Researcher: This site on an autophagy-related protein from Brassicaceae mixes greasy side chains with charged ones. How does a binder cover the first kind without stranding the second away from water?

The target sequence is: MGIVVKSFKDQFSSDERLKESSNIIAKYPDRVPVIIEKYSNADLPDMEKSKFLVPRDMTVGHFIHMLSNRLQLDPSKALFVFVQNTLPQTAARMDSLYNTFKEEDGFLYMTYSTEKTFG

The starting minibinder, 69 residues long, is: DEWEGEDTEADLRQWIAMFYVLIQKLRRALRRAGPGERAYKRAELRYSRRSYREYKRKLREYLRRARQQ

Computed backbone of the complex, before any changes:
């Protein structure tokens, strides 16, 4: 058994997470706060940071491109990003995704994987 | 210090570089686009150009403030 990496929700209480999302939204009202985590056992690098400030009007497709750059992926490597086990439309705006799927703590949670489908 | 995408010099430069590359990719894709996808690709290109200019403006302002200290 390898070292278990704690998720963002396991590291911080609900109150701590809500306070942080509220503070960062106040500081950057043109952004939405997103937590990016790797889907378990995906053959991809770990993201150096899990917290992302994403422009509200950025599309999902642009955001995936940015993530691919952060992971330094080969242009041929596929990257899929999920919200609640669903692939969002790449043309969707990040603010629309945020408003629909943000959790009670004020964060949008997304996972990245090498596969287009999830179990 | 834990966030990606704050308005630090490093983050601004990364956004600028990303949009520069994406603009070139979209221009090439538009030359090969069929009628059904052309409108979408033009919208993507407009967004990417606007964002590129905005991030460049933010970086110039950041550097200007840094010189005044």
């Amino acid at each position: 058994m390898g070292i278990v990496v704690k998720s963002f929700k396991d590291q911080f209480s609900s109150d701590e997470r809500l306070k942080e999302s509220s503070n960062i939204i106040a500081k950057y009202p043109d952004r939405v706060p997103v937590i990016i985590e790797k889907y378990s056992n995906a053959d991809l690098p770990d993201m150096e940071k899990s917290k992302f400030l994403v422009p509200r009007d950025m599309t999902v497709g642009h955001f995936i491109h940015m993530l691919s750059n952060r992971l330094q992926l080969d242009p041929s490597k596929a990257l899929f990003v999920f919200v609640q086990n669903t692939l969002p439309q790449t043309a969707a705006r990040m603010d629309s995704l945020y408003n629909t799927f943000k959790e009670e703590d004020g964060f949008l949670y997304m996972t990245y994987s090498t596969e287009k489908t999830f179990g | 210090d834990e966030w990606e995408g704050e308005d630090t010099e490093a983050d601004l430069r990364q956004w600028i570089a990303m949009f520069y590359v994406l603009i070139q990719k979209l221009r090439r894709a538009l030359r090969r686009a069929g009628p059904g996808e052309r409108a979408y690709k033009r919208a993507e290109l407009r967004y990417s150009r606007r964002s590129y200019r905005e991030y460049k403006r933010k970086l110039r302002e950041y550097l200007r403030r840094a010189r005044q200290q």

Modeller: It lays an acidic N-terminal loop along a target strand and rests two helices on the neighbouring surface. All structures and changes in binding here are computed, not measured. Residues are the binder's unless I assign them to the target.

Researcher: In helix 1, L22 rests against target H62, while K25 has no lasting contact. What does L22S+K25Y do to binding?

Modeller: Predicted binding is about unchanged, so the starting design remains the current lead. S22 hydrogen-bonds to target H62, perhaps offsetting the lost packing, and Y25 finds no stable partner.

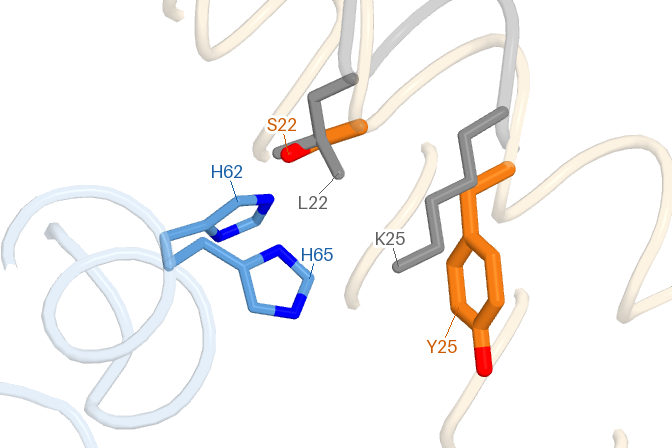
L22S+K25Y beside target H62 and H65, with old side chains in gray, new ones in orange and target residues in blue. The close-ups each come from a single predicted structure, whose polar contacts are dashed; the text follows the consensus of the predictions, so the two can differ.

Researcher: Does L22S alone, replacing that leucine against target H62, outperform the current lead?

Modeller: No, they are predicted to perform alike. Serine again bonds to the histidine, and E4 gains a salt bridge to target K49. Exchanging nonpolar for polar contact seems an even trade here.

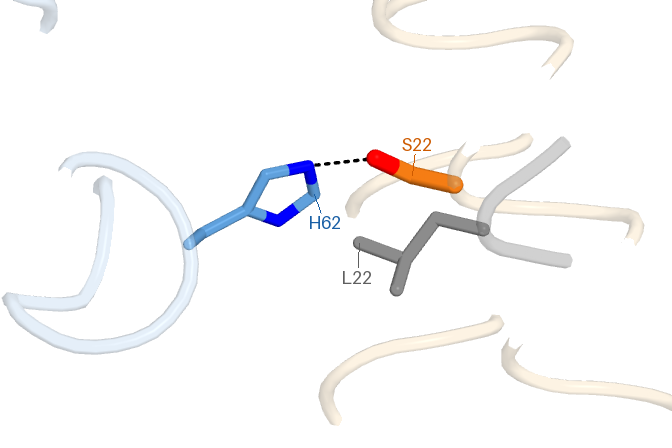
L22S beside target H62.

Researcher: Estimate the effect of K25Y alone, where the lysine has no regular partner.

Modeller: It likely maintains binding, and the lead stays. The tyrosine doesn't settle on the target either, which probably explains the indifference.

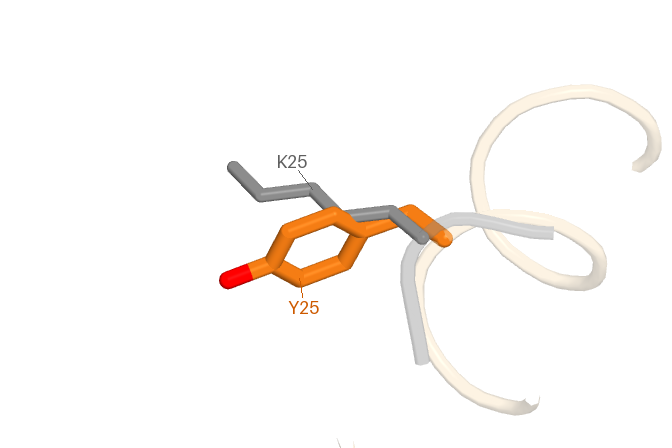
K25Y, with no target residue near enough to draw.

Researcher: L26 also lacks a lasting contact, and Y40 in helix 2 lies against target A91. What do you expect from K25Y+L26F+Y40F?

Modeller: Likely improved binding, and this becomes the current lead. F26 meets target H62 and H65, Y25 now reaches target H65 and P75, and F40 loses its hold. Aromatic rings covering the histidines are a plausible cause, but K25Y alone makes little difference and neither other mutation is isolated.

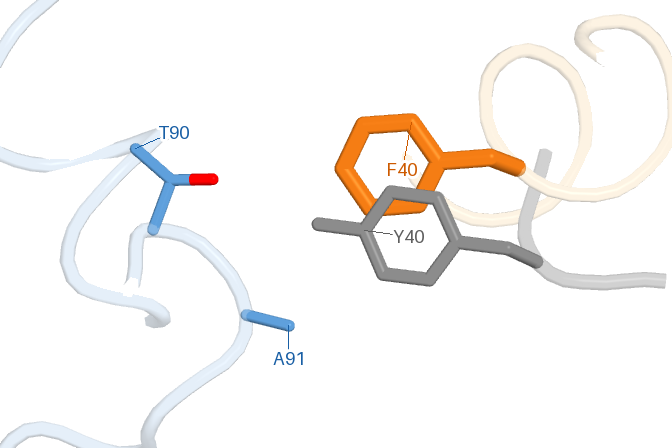
Y40F near target T90 and A91.

Researcher: In the loop, E2 pairs with target K49. W15 in helix 1 touches target P55 and M66, and Y47 in helix 2 hydrogen-bonds to target D57 while contacting target M58 and H62. Does E2Q+W15Y+Y47H compromise binding?

Modeller: Yes, severely in the prediction, so it is dropped. The binder cannot be placed reliably, leaving no new contacts to interpret. Losing a charge and shrinking two aromatics could each contribute.

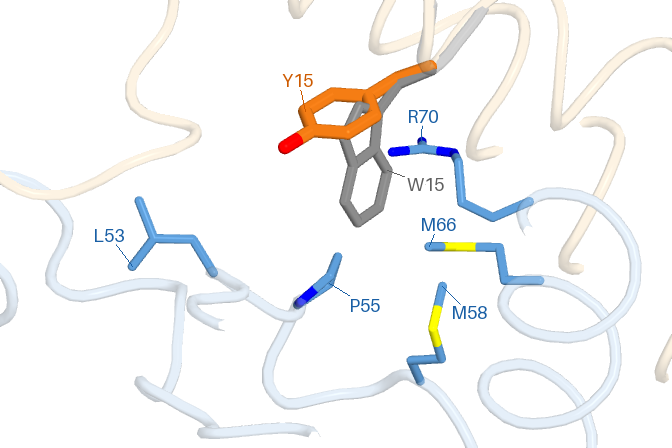
W15Y laid onto the earlier design's pose, among target L53, P55, M58, M66 and R70.

Researcher: E44 in helix 2 leans on target H62, with side-chain and backbone hydrogen bonds. Would switching to E44D improve our hit?

Modeller: Yes, a predicted improvement, and it is carried forward. D44 keeps a hydrogen bond to target H62, while S48 loses its own and F26 leaves target H65. The shorter acid may fit more comfortably, though the contacts don't explain the gain.

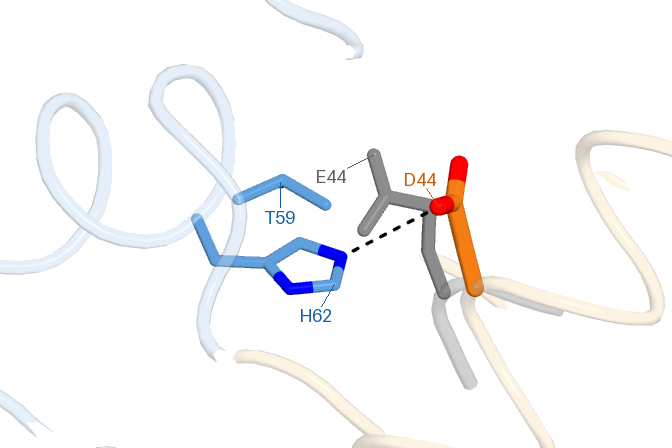
E44D beside target T59 and H62.

Researcher: Loop residue D7 forms a salt bridge with target R31 and sits against target Y28, with a backbone hydrogen bond to it. What follows from D7N?

Modeller: Computed binding becomes far weaker, and we keep D7. No dependable pose emerges. Asparagine is nearly the same size but neutral, which points to the charge as what matters.

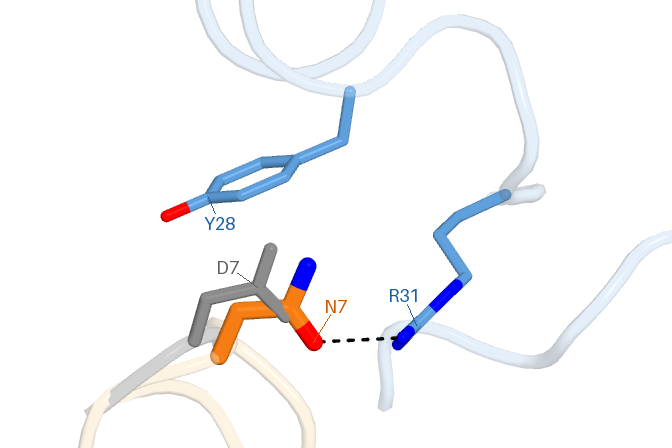
D7N beside target Y28 and R31.

Researcher: F26 touches target H62, and D44 hydrogen-bonds to it. Changing both along with that loop aspartate, does D7N+F26V+D44N beat the current lead?

Modeller: No, it is predicted to underperform badly, and its placement is uncertain. D7N suffices for such a loss, so we can't judge the other two mutations.

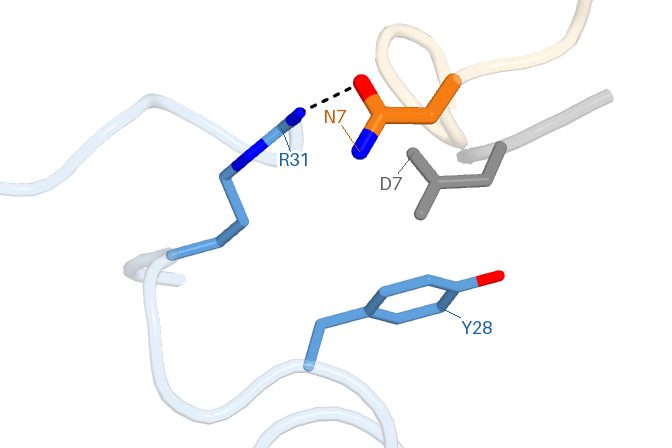
D7N in the combined variant, with target Y28 and R31.

Researcher: E4 pairs its backbone with target K51 and L53, touches target F52 and forms a salt bridge with target R70. In helix 1, D11 grazes target K49 and L22 now meets target H65. Your estimate for E4P+D11N+L22H?

Modeller: It likely impairs binding greatly and is set aside. P4 keeps the backbone bond to target L53 but loses the one to target K51, and W3 loses its hydrogen bond to target E20. N11 has no stable partner, while H22 bonds to target H62 and touches target H65 and M66. Proline has no amide hydrogen to donate, so I suspect disrupted strand pairing, though it isn't tested alone.

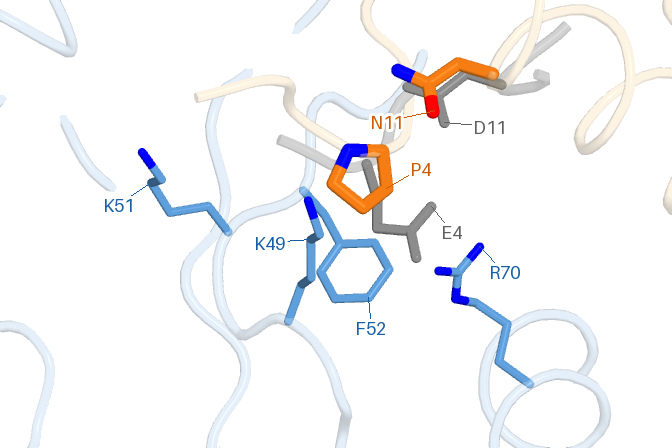
E4P and D11N with target K49, K51, F52 and R70.

Researcher: What is expected of D7Y, replacing the aspartate that engages target Y28 and R31?

Modeller: Binding is likely much impaired relative to the lead, with no trustworthy pose. Neither an amide nor an aromatic substitutes for the acid, which supports a need for negative charge beside the arginine.

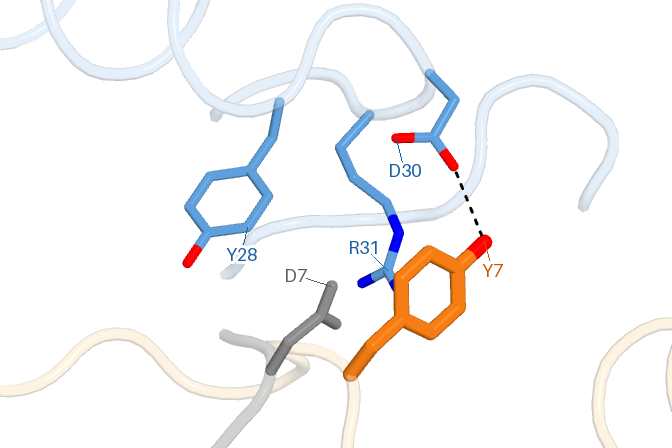
D7Y near target Y28, D30 and R31.

Researcher: K58 in helix 2 forms a salt bridge with target D30 but sits near the like charge of target R31. Is binding compromised by K58Y?

Modeller: Yes, modelled binding falls sharply, so the lysine stays. Y58 only brushes target D30. The salt bridge apparently outweighs any repulsion from the arginine.

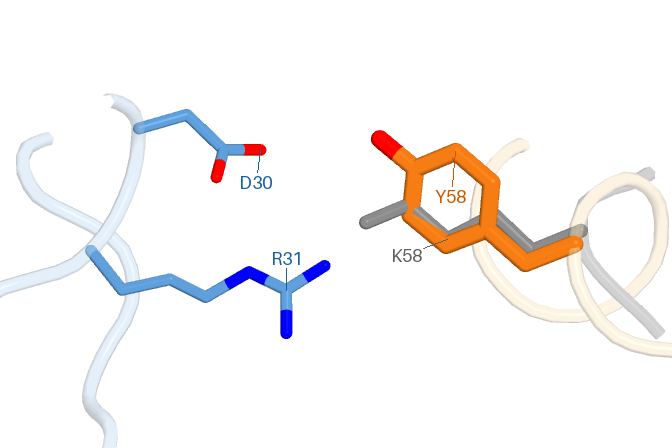
K58Y beside target D30 and R31.

Researcher: Loop residue E6 pairs with target K27, hydrogen-bonds to target Y28 and touches target L53. Would E6W give us a better hit?

Modeller: No, a large predicted setback, without a reliable bound arrangement. Tryptophan cannot form the salt bridge, and its bulk may be hard to accommodate.

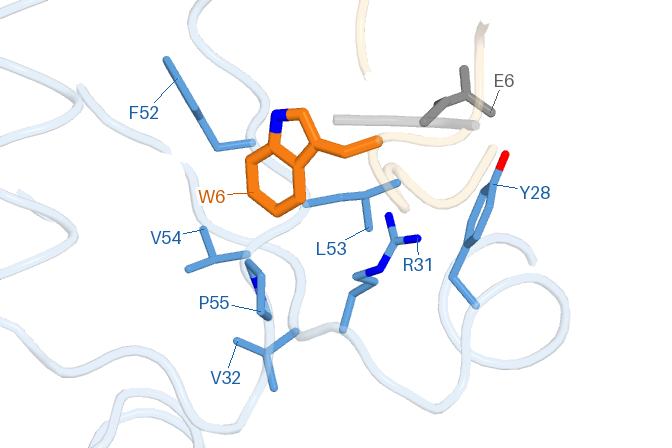
E6W laid onto the earlier design's pose, near target Y28, R31, F52 and L53.

Researcher: With E4 along the target strand, E6 at target K27 and Y28, and Q14 of helix 1 against target R70, what consequence does E4W+E6F+Q14T have?

Modeller: Predicted binding becomes much weaker, and the lead stands. The binder shifts: W4 retains the backbone pairing, F6 moves among target F52, V54, M58, F63 and M66, and T14 meets target M66 and N69. Meanwhile D7 leaves target Y28 and W3 loses its bond to target E20. The added greasy contact seemingly can't repay the lost polar anchoring.

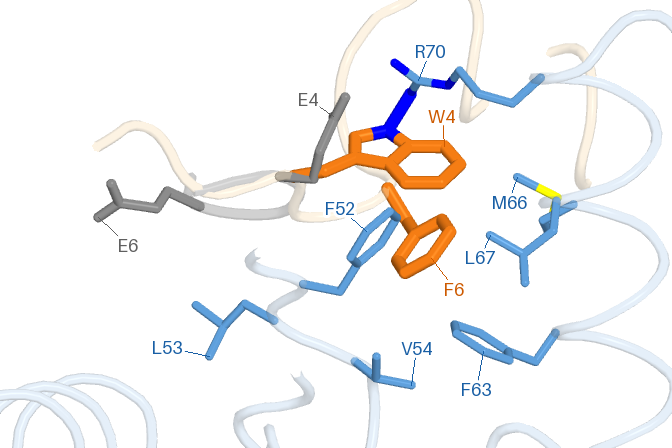
E4W and E6F among target F52, V54, F63, M66 and R70.

Researcher: F26 lies on target H62, and R50 in helix 2 pairs with target D57. Does F26W+R50K outperform the current lead?

Modeller: No, it underperforms in the prediction and isn't kept. W26 and K50 preserve those same interactions, so the contacts offer no clear explanation.

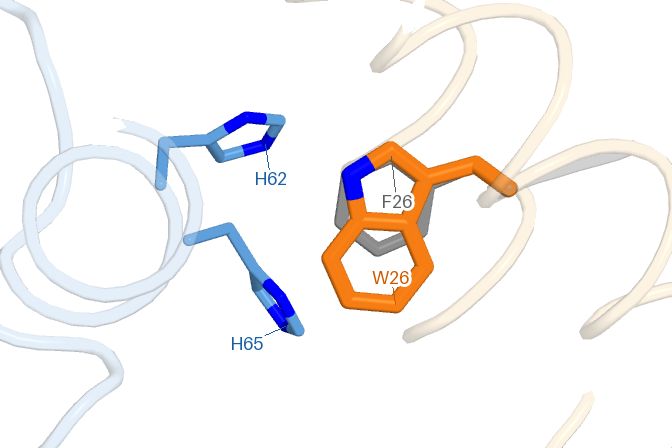
F26W beside target H62 and H65.

Researcher: E2 and E6 form salt bridges with target K49 and K27, respectively. Does E2Q+E6I improve, impair or maintain binding?

Modeller: It likely impairs it greatly, and no pose is convincing. Removing both acids probably loosens the loop. Every variant replacing E6 fares badly, whereas E2Q is never tested alone.

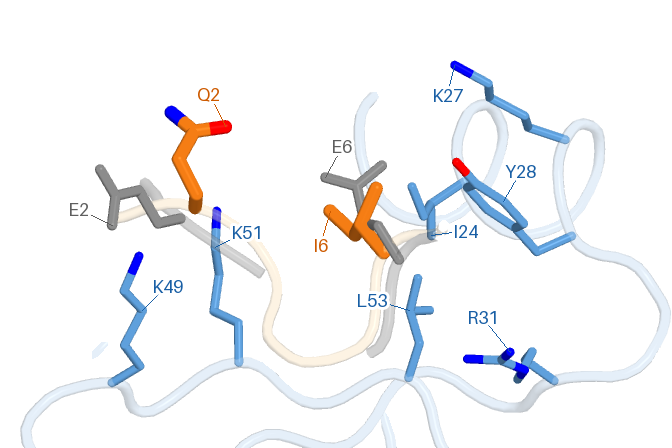
E6I and E2Q near target K27, Y28, K49 and L53.

Researcher: Q14 touches target R70, and L22 touches target H65. What is the expected outcome of Q14K+L22M?

Modeller: Likely improved binding, making this the current lead. M22 spans target H62 and H65, while K14 sits near another positive charge, target K49. Flexible methionine may fit the histidines better, but the mutations come together, so neither can take the credit.

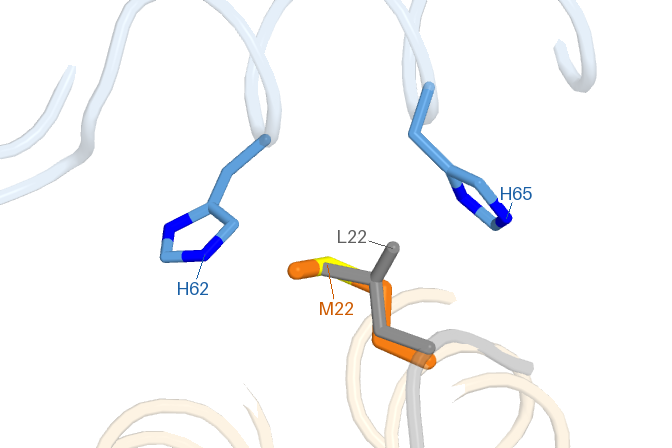
L22M beside target H62 and H65.

Researcher: D44 still hydrogen-bonds to target H62. Tell me if D44E compromises binding.

Modeller: Yes, predicted binding weakens, so D44 stays. E44 bonds to both target T59 and H62, yet the extra bond brings no net benefit. Aspartate is favored in both comparisons, perhaps because a shorter side chain gives up less freedom on binding.

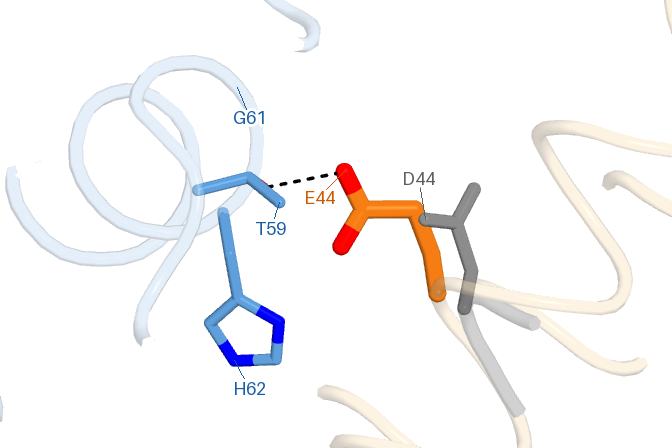
D44E with target T59, G61 and H62.

Researcher: In helix 1, D11 and K14 lie near target K49, and M18 rests on target M66. Would moving to D11F+K14F+M18A improve our hit?

Modeller: No, it is a major computed setback. F11 reaches target R31, L53 and P55, and F14 covers target F52, M66 and R70, but A18 scarcely reaches target M66. Both E6 and D7 lose hydrogen bonds to target Y28. The rings may displace the loop, and trimming the methionine may add to the cost.

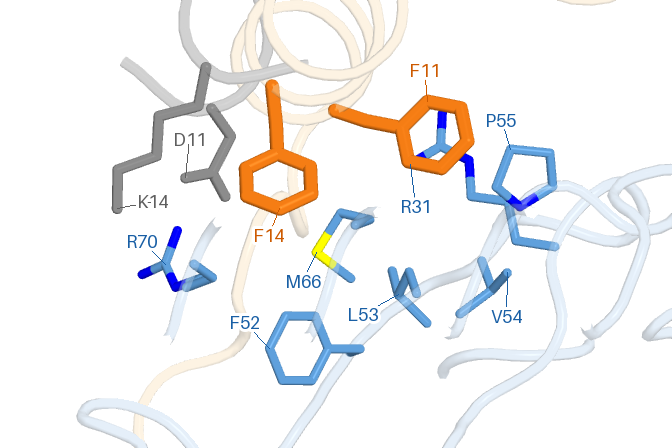
K14F and D11F among target R31, F52, L53, P55, M66 and R70.

Researcher: Which design ranks highest overall?

Modeller: The one carrying Q14K+L22M+K25Y+L26F+Y40F+E44D, which is predicted to bind far better than the start and has a confidently modelled interface.

Its sequence is: DEWEGEDTEADLRKWIAMFYVMIQYFRRALRRAGPGERAFKRADLRYSRRSYREYKRKLREYLRRARQQ

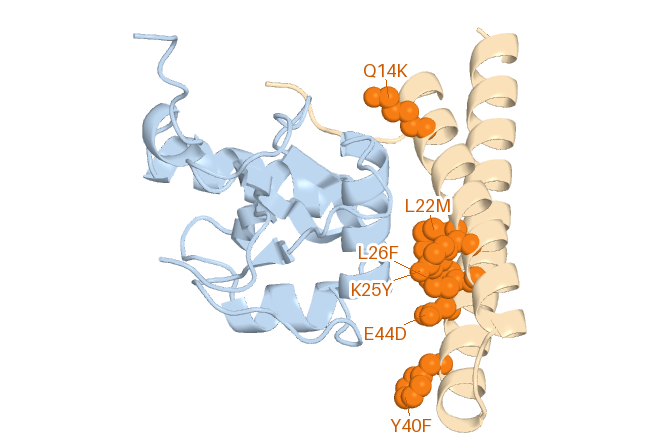
The whole final complex, with the target in pale blue, the binder in pale orange and side chains that differ from the start as orange spheres.

Researcher: So what does this target want from a binder?

Modeller: The predictions favor an acidic loop around an aromatic anchor. W3 nestles among target I24, P33, L53 and F107, though it is never varied, and E4 pairs its backbone with the target strand. The clearest evidence supports glutamate at 6 for target K27 and Y28, aspartate at 7 for target R31 and, in helix 2, lysine at 58 for target D30.

Around target H62 and H65, they favor the short acid D44, with M22, Y25 and F26 supported only in combinations. W15, M18, F19 and Y47 cover the patch around target M58 and M66, although their individual worth is untested.

They disfavor neutralizing the loop's acids, removing the charge at 58 or lengthening the acid at 44. Combined variants also caution against proline at 4 and added aromatics at 4, 11 and 14. Extra hydrophobic contact is not expected to help when it costs the loop its polar partners.